Mutations in a nanobody designed against thymidylate synthase

The starting design was a 125-residue nanobody (VHH), modelled against thymidylate synthase from Bacillales, or possibly one domain of it. All structures and outcomes described here were computed, and none came from an experiment.

Target sequence: MNIVFVLTSTGQELLEMESLDVAGLLAAVKGENVTFPFGSYKYDFHTLDHYLENEVYRQELVIYLKEE

Starting design: QVQLVESGGGVVQTGDSLMLSCTVSGHTSDINVMGWFRQTPRKQREFVAAINTDGGVTIYGNSVKGRFTVSRDNAKNMVYLRMNSLKPEDTAVYFCAVKLNIRGLWRRSEYWNYWGQGTQVTVSS

Folding the sequences together gives this model.
Amino acid sequence: MNIVFVLTSTGQELLEMESLDVAGLLAAVKGENVTFPFGSYKYDFHTLDHYLENEVYRQELVIYLKEE
Amino acid sequence: QVQLVESGGGVVQTGDSLMLSCTVSGHTSDINVMGWFRQTPRKQREFVAAINTDGGVTIYGNSVKGRFTVSRDNAKNMVYLRMNSLKPEDTAVYFCAVKLNIRGLWRRSEYWNYWGQGTQVTVSS
Repeated sequence: MNIVFVLTSTGQELLEMESLDVAGLLAAVKGENVTFPFGSYKYDFHTLDHYLENEVYRQELVIYLKEE
Repeated sequence: QVQLVESGGGVVQTGDSLMLSCTVSGHTSDINVMGWFRQTPRKQREFVAAINTDGGVTIYGNSVKGRFTVSRDNAKNMVYLRMNSLKPEDTAVYFCAVKLNIRGLWRRSEYWNYWGQGTQVTVSS
């Protein structure tokens, strides 16, 4: 599944990746911090978003993060 | 209710510059993001550029990065798209749009709430 990390305060996309273990990823991000080389963040909430690509529904998981 | 009116479209040559304007009126207090999409026949809308209400964050589609600039005038409730180094591939109907909610990626047209009628931009080779 396509995963996009977004800063809640601005809507800025921080990182886009693919995950084969969405449940494991969600458990991990709800830990203490979500850390990248460019910064450390806290989990805020997530959404399962659907969008159309050539009239076919696609999914993405959007993980919203806030600054520490 | 929000109304959007685009202007500034036209026919230009490869390499030219053009500026589109969008006037946003009605109930504007809940607008989170303003931006631009474009569409060619037989294709779905392509994200072009967007800017949040305070102007601190801009996002561009990969095909227009470095050539296009989105900006806004809060006092006039306007959003602009400056298009430089235009190519034939930029030929499309350009739509102004607004987004009321923080949820949904800016590049996903399905999460934008109000749309203009569109303005044609044609770039001759």

Residues are numbered sequentially along each chain, without an antibody numbering scheme. The binder sat against the target's strands and an adjoining loop, mainly through CDR3. Its Leu105 lay among target Val4, Glu13, Glu60 and Val62, while Arg103 rested on Phe45 and Trp106 on Gly11. Binder Arg107 formed salt bridges with target Glu13 and Glu16, and Arg108 paired with Glu60 while touching Tyr51. Binder Gly104, Glu110 and Tyr111 made hydrogen bonds to target Tyr64, Leu52 and His50, respectively. Outside CDR3, binder Val57 touched target Thr10, and framework Gln44 bonded to the backbone of target Leu52 and Asn54. Each mutant was built from the current lead, initially this design, and compared with it.

1. With G104L in the binder, predicted binding worsened greatly. The backbone of Gly104, in CDR3, had hydrogen-bonded to target Tyr64, and the mutant could not be placed reliably on the target. Glycine needs little room and permits unusual backbone angles, so leucine may have crowded the site or distorted the loop.

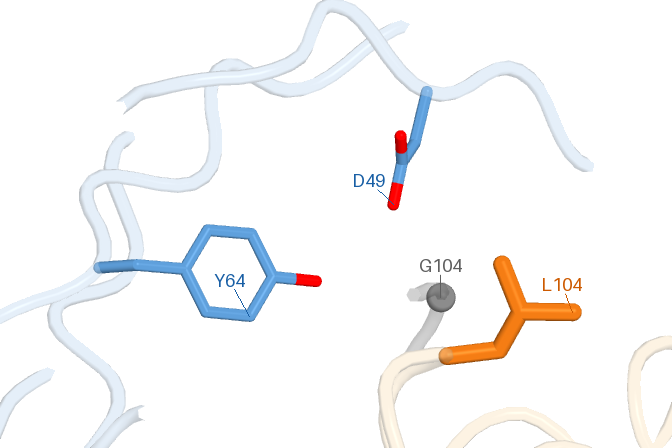
G104L beside target Asp49 and Tyr64, with the old side chain in gray, the new one in orange and target residues in blue. Only one of the repeated predictions is pictured each time, with dashes for its possible hydrogen bonds; the text follows the consensus of the predictions, so the two can differ.

2. For R103L, L105T and R108L together, the prediction was strongly unfavorable, and no dependable binding arrangement emerged. The mutations altered the CDR3 residues facing target Phe45 and the Val4/Val62 patch, and removed the charge that had paired with Glu60. Their separate effects could not be resolved.

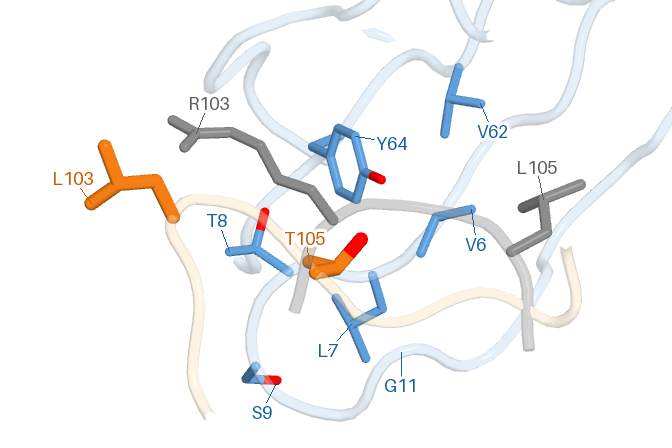
L105T and R103L, overlaid on the earlier design's pose, near target Val6, Thr8, Val62 and Tyr64.

3. When the binder acquired V57Y, the complex was predicted to be about as stable as before. In CDR2, Val57 had touched target Thr10, whereas the longer tyrosine reached Gln12. One loop contact seemed to have been traded for another of similar value, and the mutation was not kept.

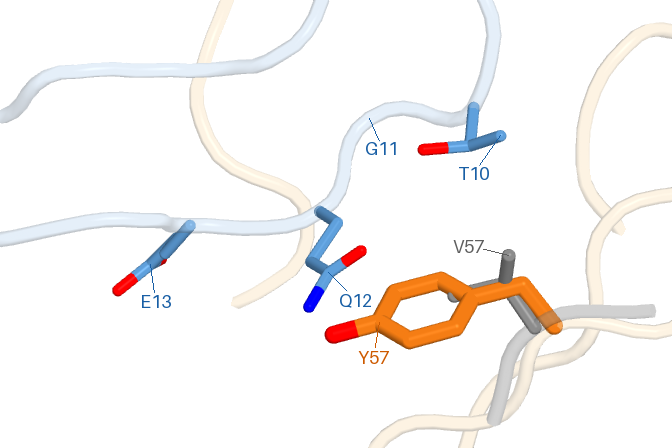
V57Y beside the target segment from Thr10 to Glu13.

4. The model suggested that N52S left affinity roughly where it was. Binder Asn52, in CDR2, had only grazed target Thr10, and the shorter serine made no persistent contact. There was apparently little to lose in this setting, and the starting design remained the current lead.

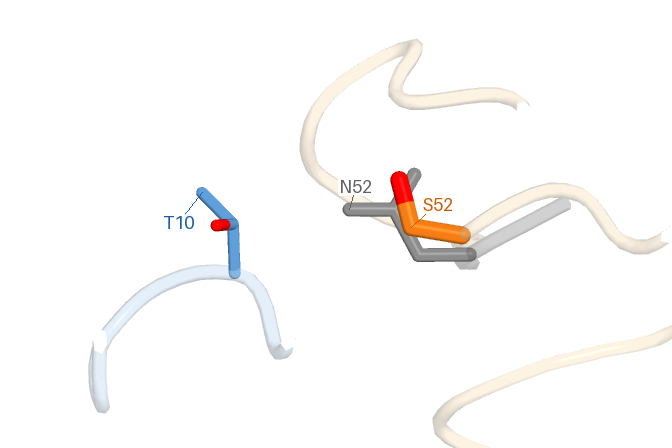
N52S near target Thr10.

5. The binder was changed by I102W, R103M and R108K, and a severe impairment of predicted binding followed. Its position on the target became uncertain. Ile102 had only brushed target Thr8, Phe45 and Tyr64, and tryptophan added considerable bulk there. Methionine removed the charge beside target Phe45, while lysine kept the charge facing Glu60 but lacked arginine's flat, branched tip. Any of these could have contributed.

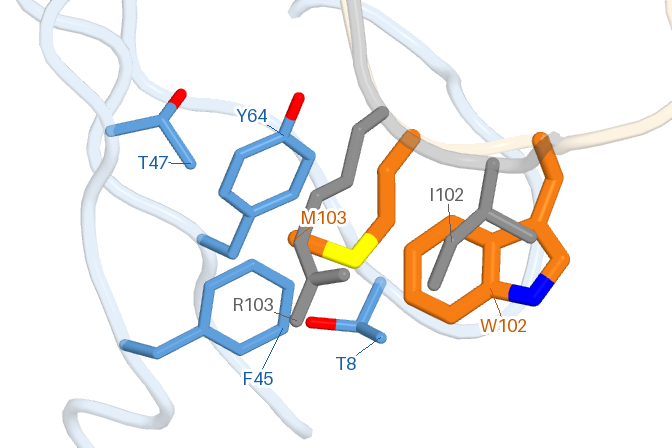
I102W and R103M, superposed on the earlier pose, with target Thr8, Phe45, Thr47 and Tyr64.

6. V57A, I102S and L105I left the binder's predicted hold much looser than that of the current lead, with no reliable placement. Alanine and serine reduced the nonpolar surface near target Thr10 and Thr8. Isoleucine branches closer to the backbone than leucine and might have fitted the Val4/Val62 patch less well, although it was not tested alone.

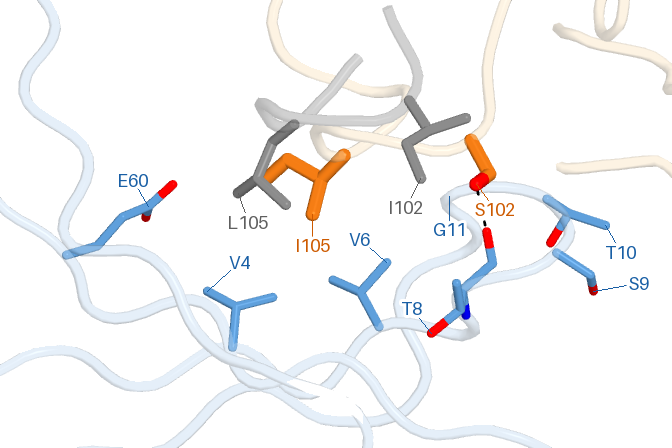
L105I and I102S with target Val4, Val6, Thr8, Thr10 and Glu60.

7. With L105F, E110D and Y111S, computed binding worsened sharply, and the model settled on no convincing complex. Phenylalanine enlarged the residue facing the target's valines, aspartate shortened the side chain that had bonded to the Leu52 backbone, and serine removed the ring lying against Asp49. No single cause could be assigned.

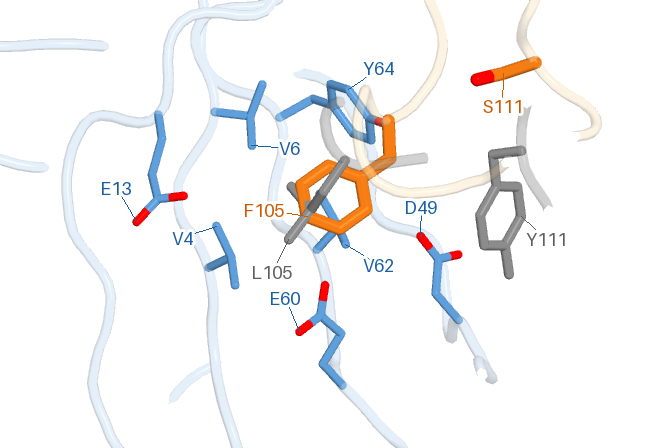
L105F and Y111S with target Val4, Val6, Asp49, Glu60 and Val62.

8. For W106F, the binding prediction was favorable. This CDR3 residue lay against target Gly11 both before and after the mutation. Glycine leaves its backbone exposed to a flat ring, and the smaller ring may have fitted more easily, but the unchanged contact did not explain the gain. This mutant became the current lead.

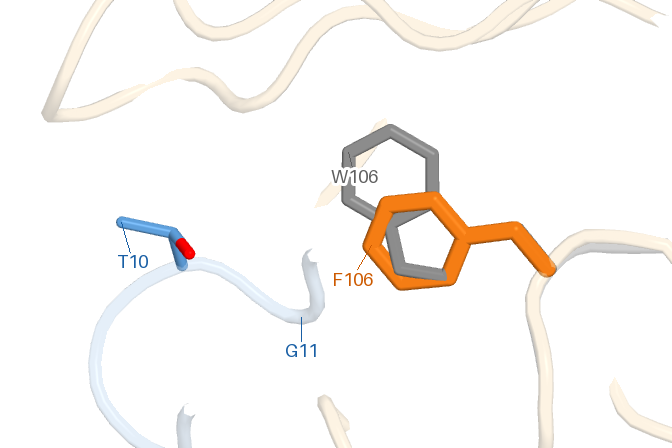
W106F next to target Thr10 and Gly11.

9. Once the binder acquired R103L, R107Y and Y111K, the complex was expected to be far less stable, and its geometry was unresolved. Tyrosine could not reproduce the salt bridges from Arg107 to target Glu13 and Glu16. The residues resting on target Phe45 and Asp49 changed as well, so the lost charge pairing was only one possible cause.

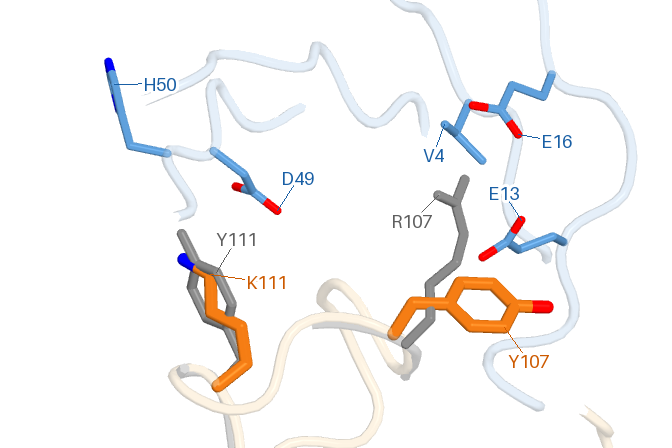
R107Y and Y111K, laid onto the earlier pose, with target Glu13, Glu16, Asp49 and His50.

10. The model suggested that V57K, R103Y and E110Y left affinity far lower than before, and it gave no trustworthy placement. Lysine introduced a charge near target Thr10, and rings replaced the flexible side chains at Phe45 and Tyr51. Disrupting the bond from binder Glu110 to the target Leu52 backbone may have mattered, but that change was not isolated.

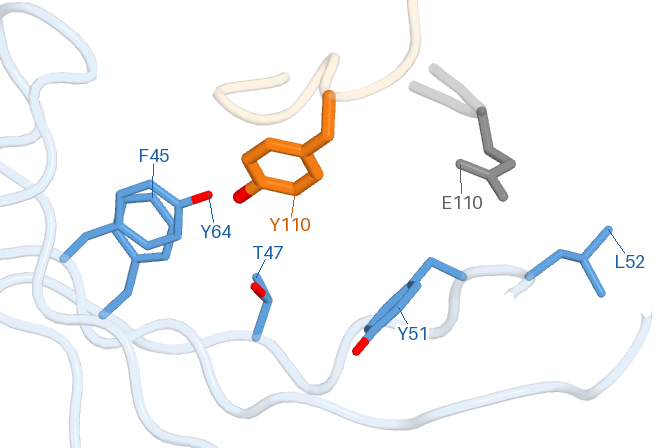
E110Y, overlaid on the earlier pose, near target Tyr51, Leu52 and Tyr64.

11. The binder received L105N, F106N and Y111Q, and predicted binding was heavily impaired. Polar amides replaced the leucine and rings that had covered the target's valine patch, Gly11 and Asp49, and no clear bound arrangement remained. The combined loss of nonpolar surface was a plausible explanation.

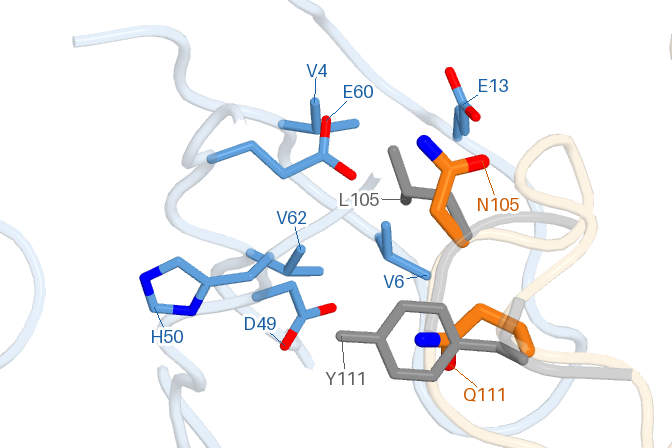
L105N and Y111Q, superposed on the earlier pose, with target Val4, Asp49, His50 and Val62.

12. V57Y, I102L and Y111F made the binder's predicted hold tighter than that of the current lead. Tyr57 left target Thr10 to lie along Gly11 and Gln12 and hydrogen-bond to the Glu13 backbone. Ile102 had touched target Thr10 and Gly11 in the lead, and leucine retained only Thr10. Phe111 stayed against target Asp49 but, lacking the hydroxyl, made no bond to the His50 backbone. The new Tyr57 bond may have helped, yet V57Y alone had been neutral in the starting design, so no single mutation could be credited. All three were carried forward with W106F.

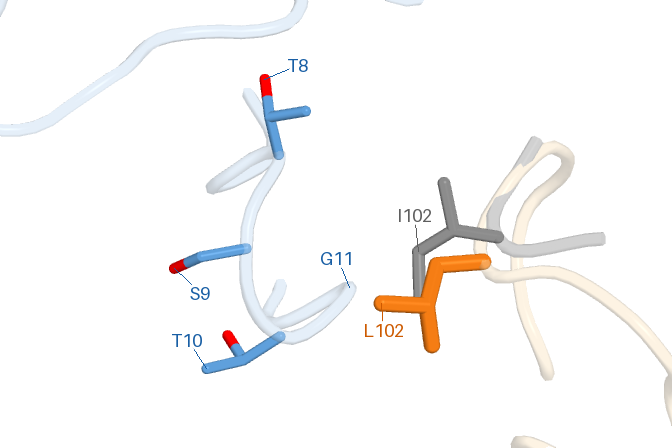
I102L beside the target loop from Thr8 to Gly11.

13. With E110Q in the binder, predicted binding worsened drastically, leaving its placement uncertain. Glu110 had rested against target Tyr51 and hydrogen-bonded to the Leu52 backbone. Glutamine is nearly the same size, which suggested that the charged carboxylate, a stronger hydrogen-bond acceptor, was the important feature.

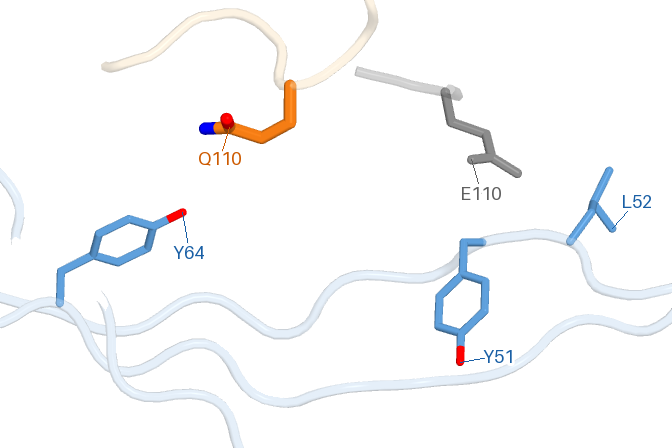
E110Q, laid onto the earlier pose, with target Tyr51, Leu52 and Tyr64.

14. For R107I, the prediction was highly unfavorable, and no credible complex was obtained. Arg107 had bridged target Glu13 and Glu16, which a short, uncharged isoleucine could not do. This single mutation supported the inference that the acidic pair needed a long, positively charged partner.

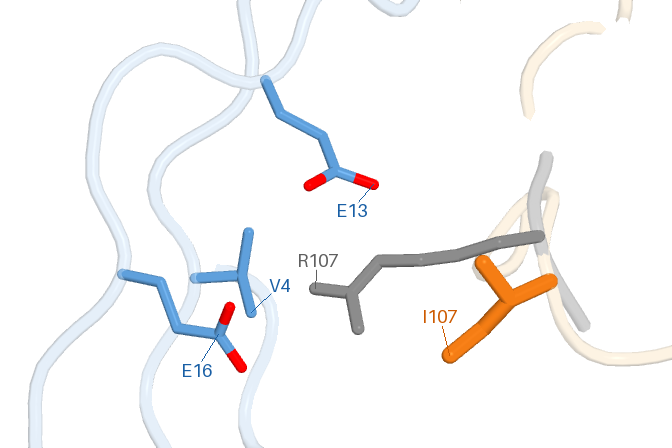
R107I, overlaid on the earlier pose, with target Val4, Glu13 and Glu16.

15. When the binder acquired Y57L, G104I and F106G, the modelled complex became far less stable and had no well-defined arrangement. The mutations removed the rings along target Gly11 and Gln12, together with the hydroxyl that had probably bonded to Glu13. They also put a side chain at binder position 104, where leucine alone had been damaging, although the contributions here were inseparable.

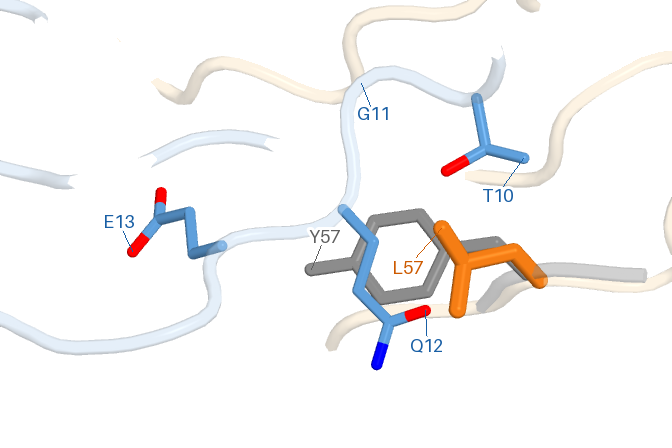
Y57L, superposed on the earlier pose, beside target Thr10 to Glu13.

16. The model suggested that L105W left affinity much lower than before. Tryptophan still touched target Val4 and Glu13, reached Glu16 and gained a hydrogen bond to Glu13, but it lost leucine's contacts with Glu60 and Val62. Binder Arg107 also lost its salt bridge to Glu16, and binder Asn52 lost a bond to the Thr10 backbone that was present in the lead. The large ring appeared to have fitted poorly and disturbed neighboring interactions.

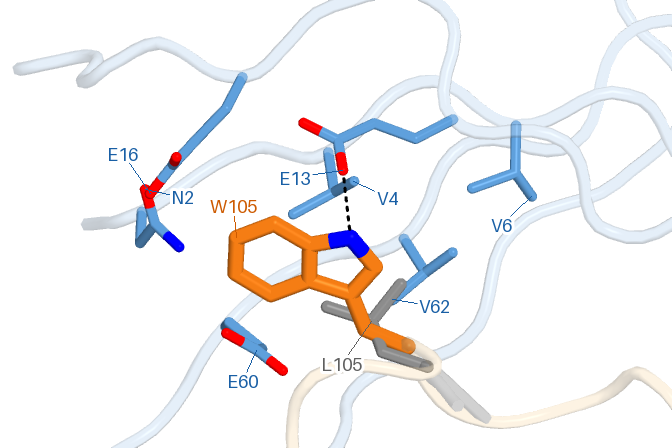
L105W among target Val4, Glu13, Glu16, Glu60 and Val62.

17. The binder was altered by Y57F, L102V and L105F, and a large impairment was predicted, with no reliable placement. Phe57 lacked a hydroxyl to offer the target Glu13 backbone, and Val102 had less reach toward Thr10. Phe105 may have been too bulky for the valine patch, as tryptophan seemed to be, but it was not tested alone.

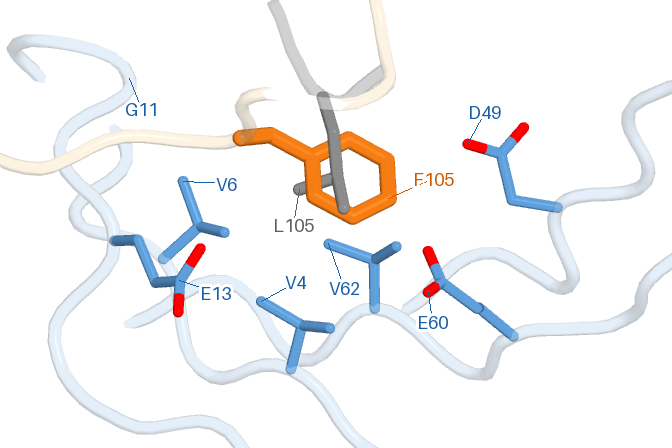
L105F with target Val4, Val6, Glu13, Glu60 and Val62.

18. L105K left the predicted hold far looser than that of the current lead, and the binder's position was unresolved. Although target Glu13 and Glu60 bordered the site, lysine would have brought a charge against Val4 and Val62 and given up leucine's branched shape. The site apparently favored a close nonpolar fit over an additional charge pair.

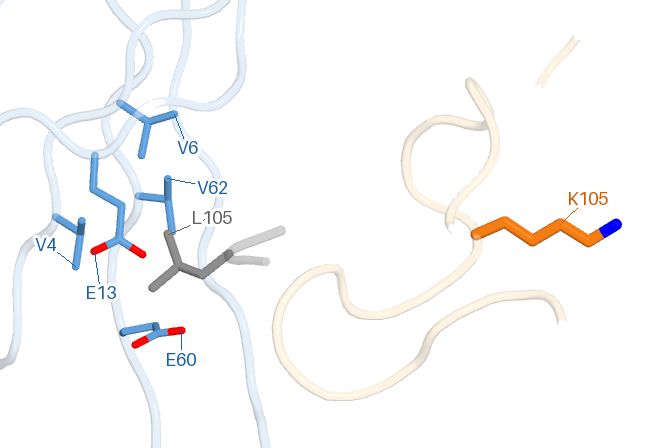
L105K, laid onto the earlier pose, with target Val4, Glu13, Glu60 and Val62.

The best design overall was mutant 12, carrying V57Y, I102L, W106F and Y111F. It was predicted to bind far better than the starting design, and its interface was modelled with confidence.

Final design: QVQLVESGGGVVQTGDSLMLSCTVSGHTSDINVMGWFRQTPRKQREFVAAINTDGGYTIYGNSVKGRFTVSRDNAKNMVYLRMNSLKPEDTAVYFCAVKLNLRGLFRRSEFWNYWGQGTQVTVSS

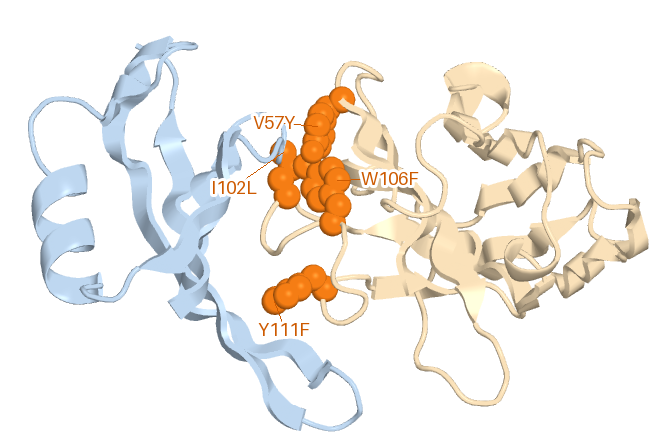
The whole final complex, with the target in pale blue, the binder in pale orange and side chains that differ from the start as orange spheres.

Against this target, the predictions favored preserving the CDR3 core: glycine at binder position 104 beside target Tyr64, leucine at 105 against Val4 and Val62, arginine at 107 for Glu13 and Glu16, and glutamate at 110 for the Leu52 backbone. Binder Arg103 on target Phe45 and Arg108 at Tyr51 and Glu60 also belonged to the favored interface, but were changed only in combinations. The contribution of framework Gln44 was untested.

Predicted gains came mostly along the target loop from Thr10 to Glu13, which suited aromatic and other nonpolar side chains. Phenylalanine was preferred to tryptophan at binder position 106, while Tyr57, Leu102 and Phe111, the last lying on target Asp49, were favored as a set. The predictions argued against adding bulk at 104, placing a large ring or a positive charge at 105, and removing the charge at 107 or 110.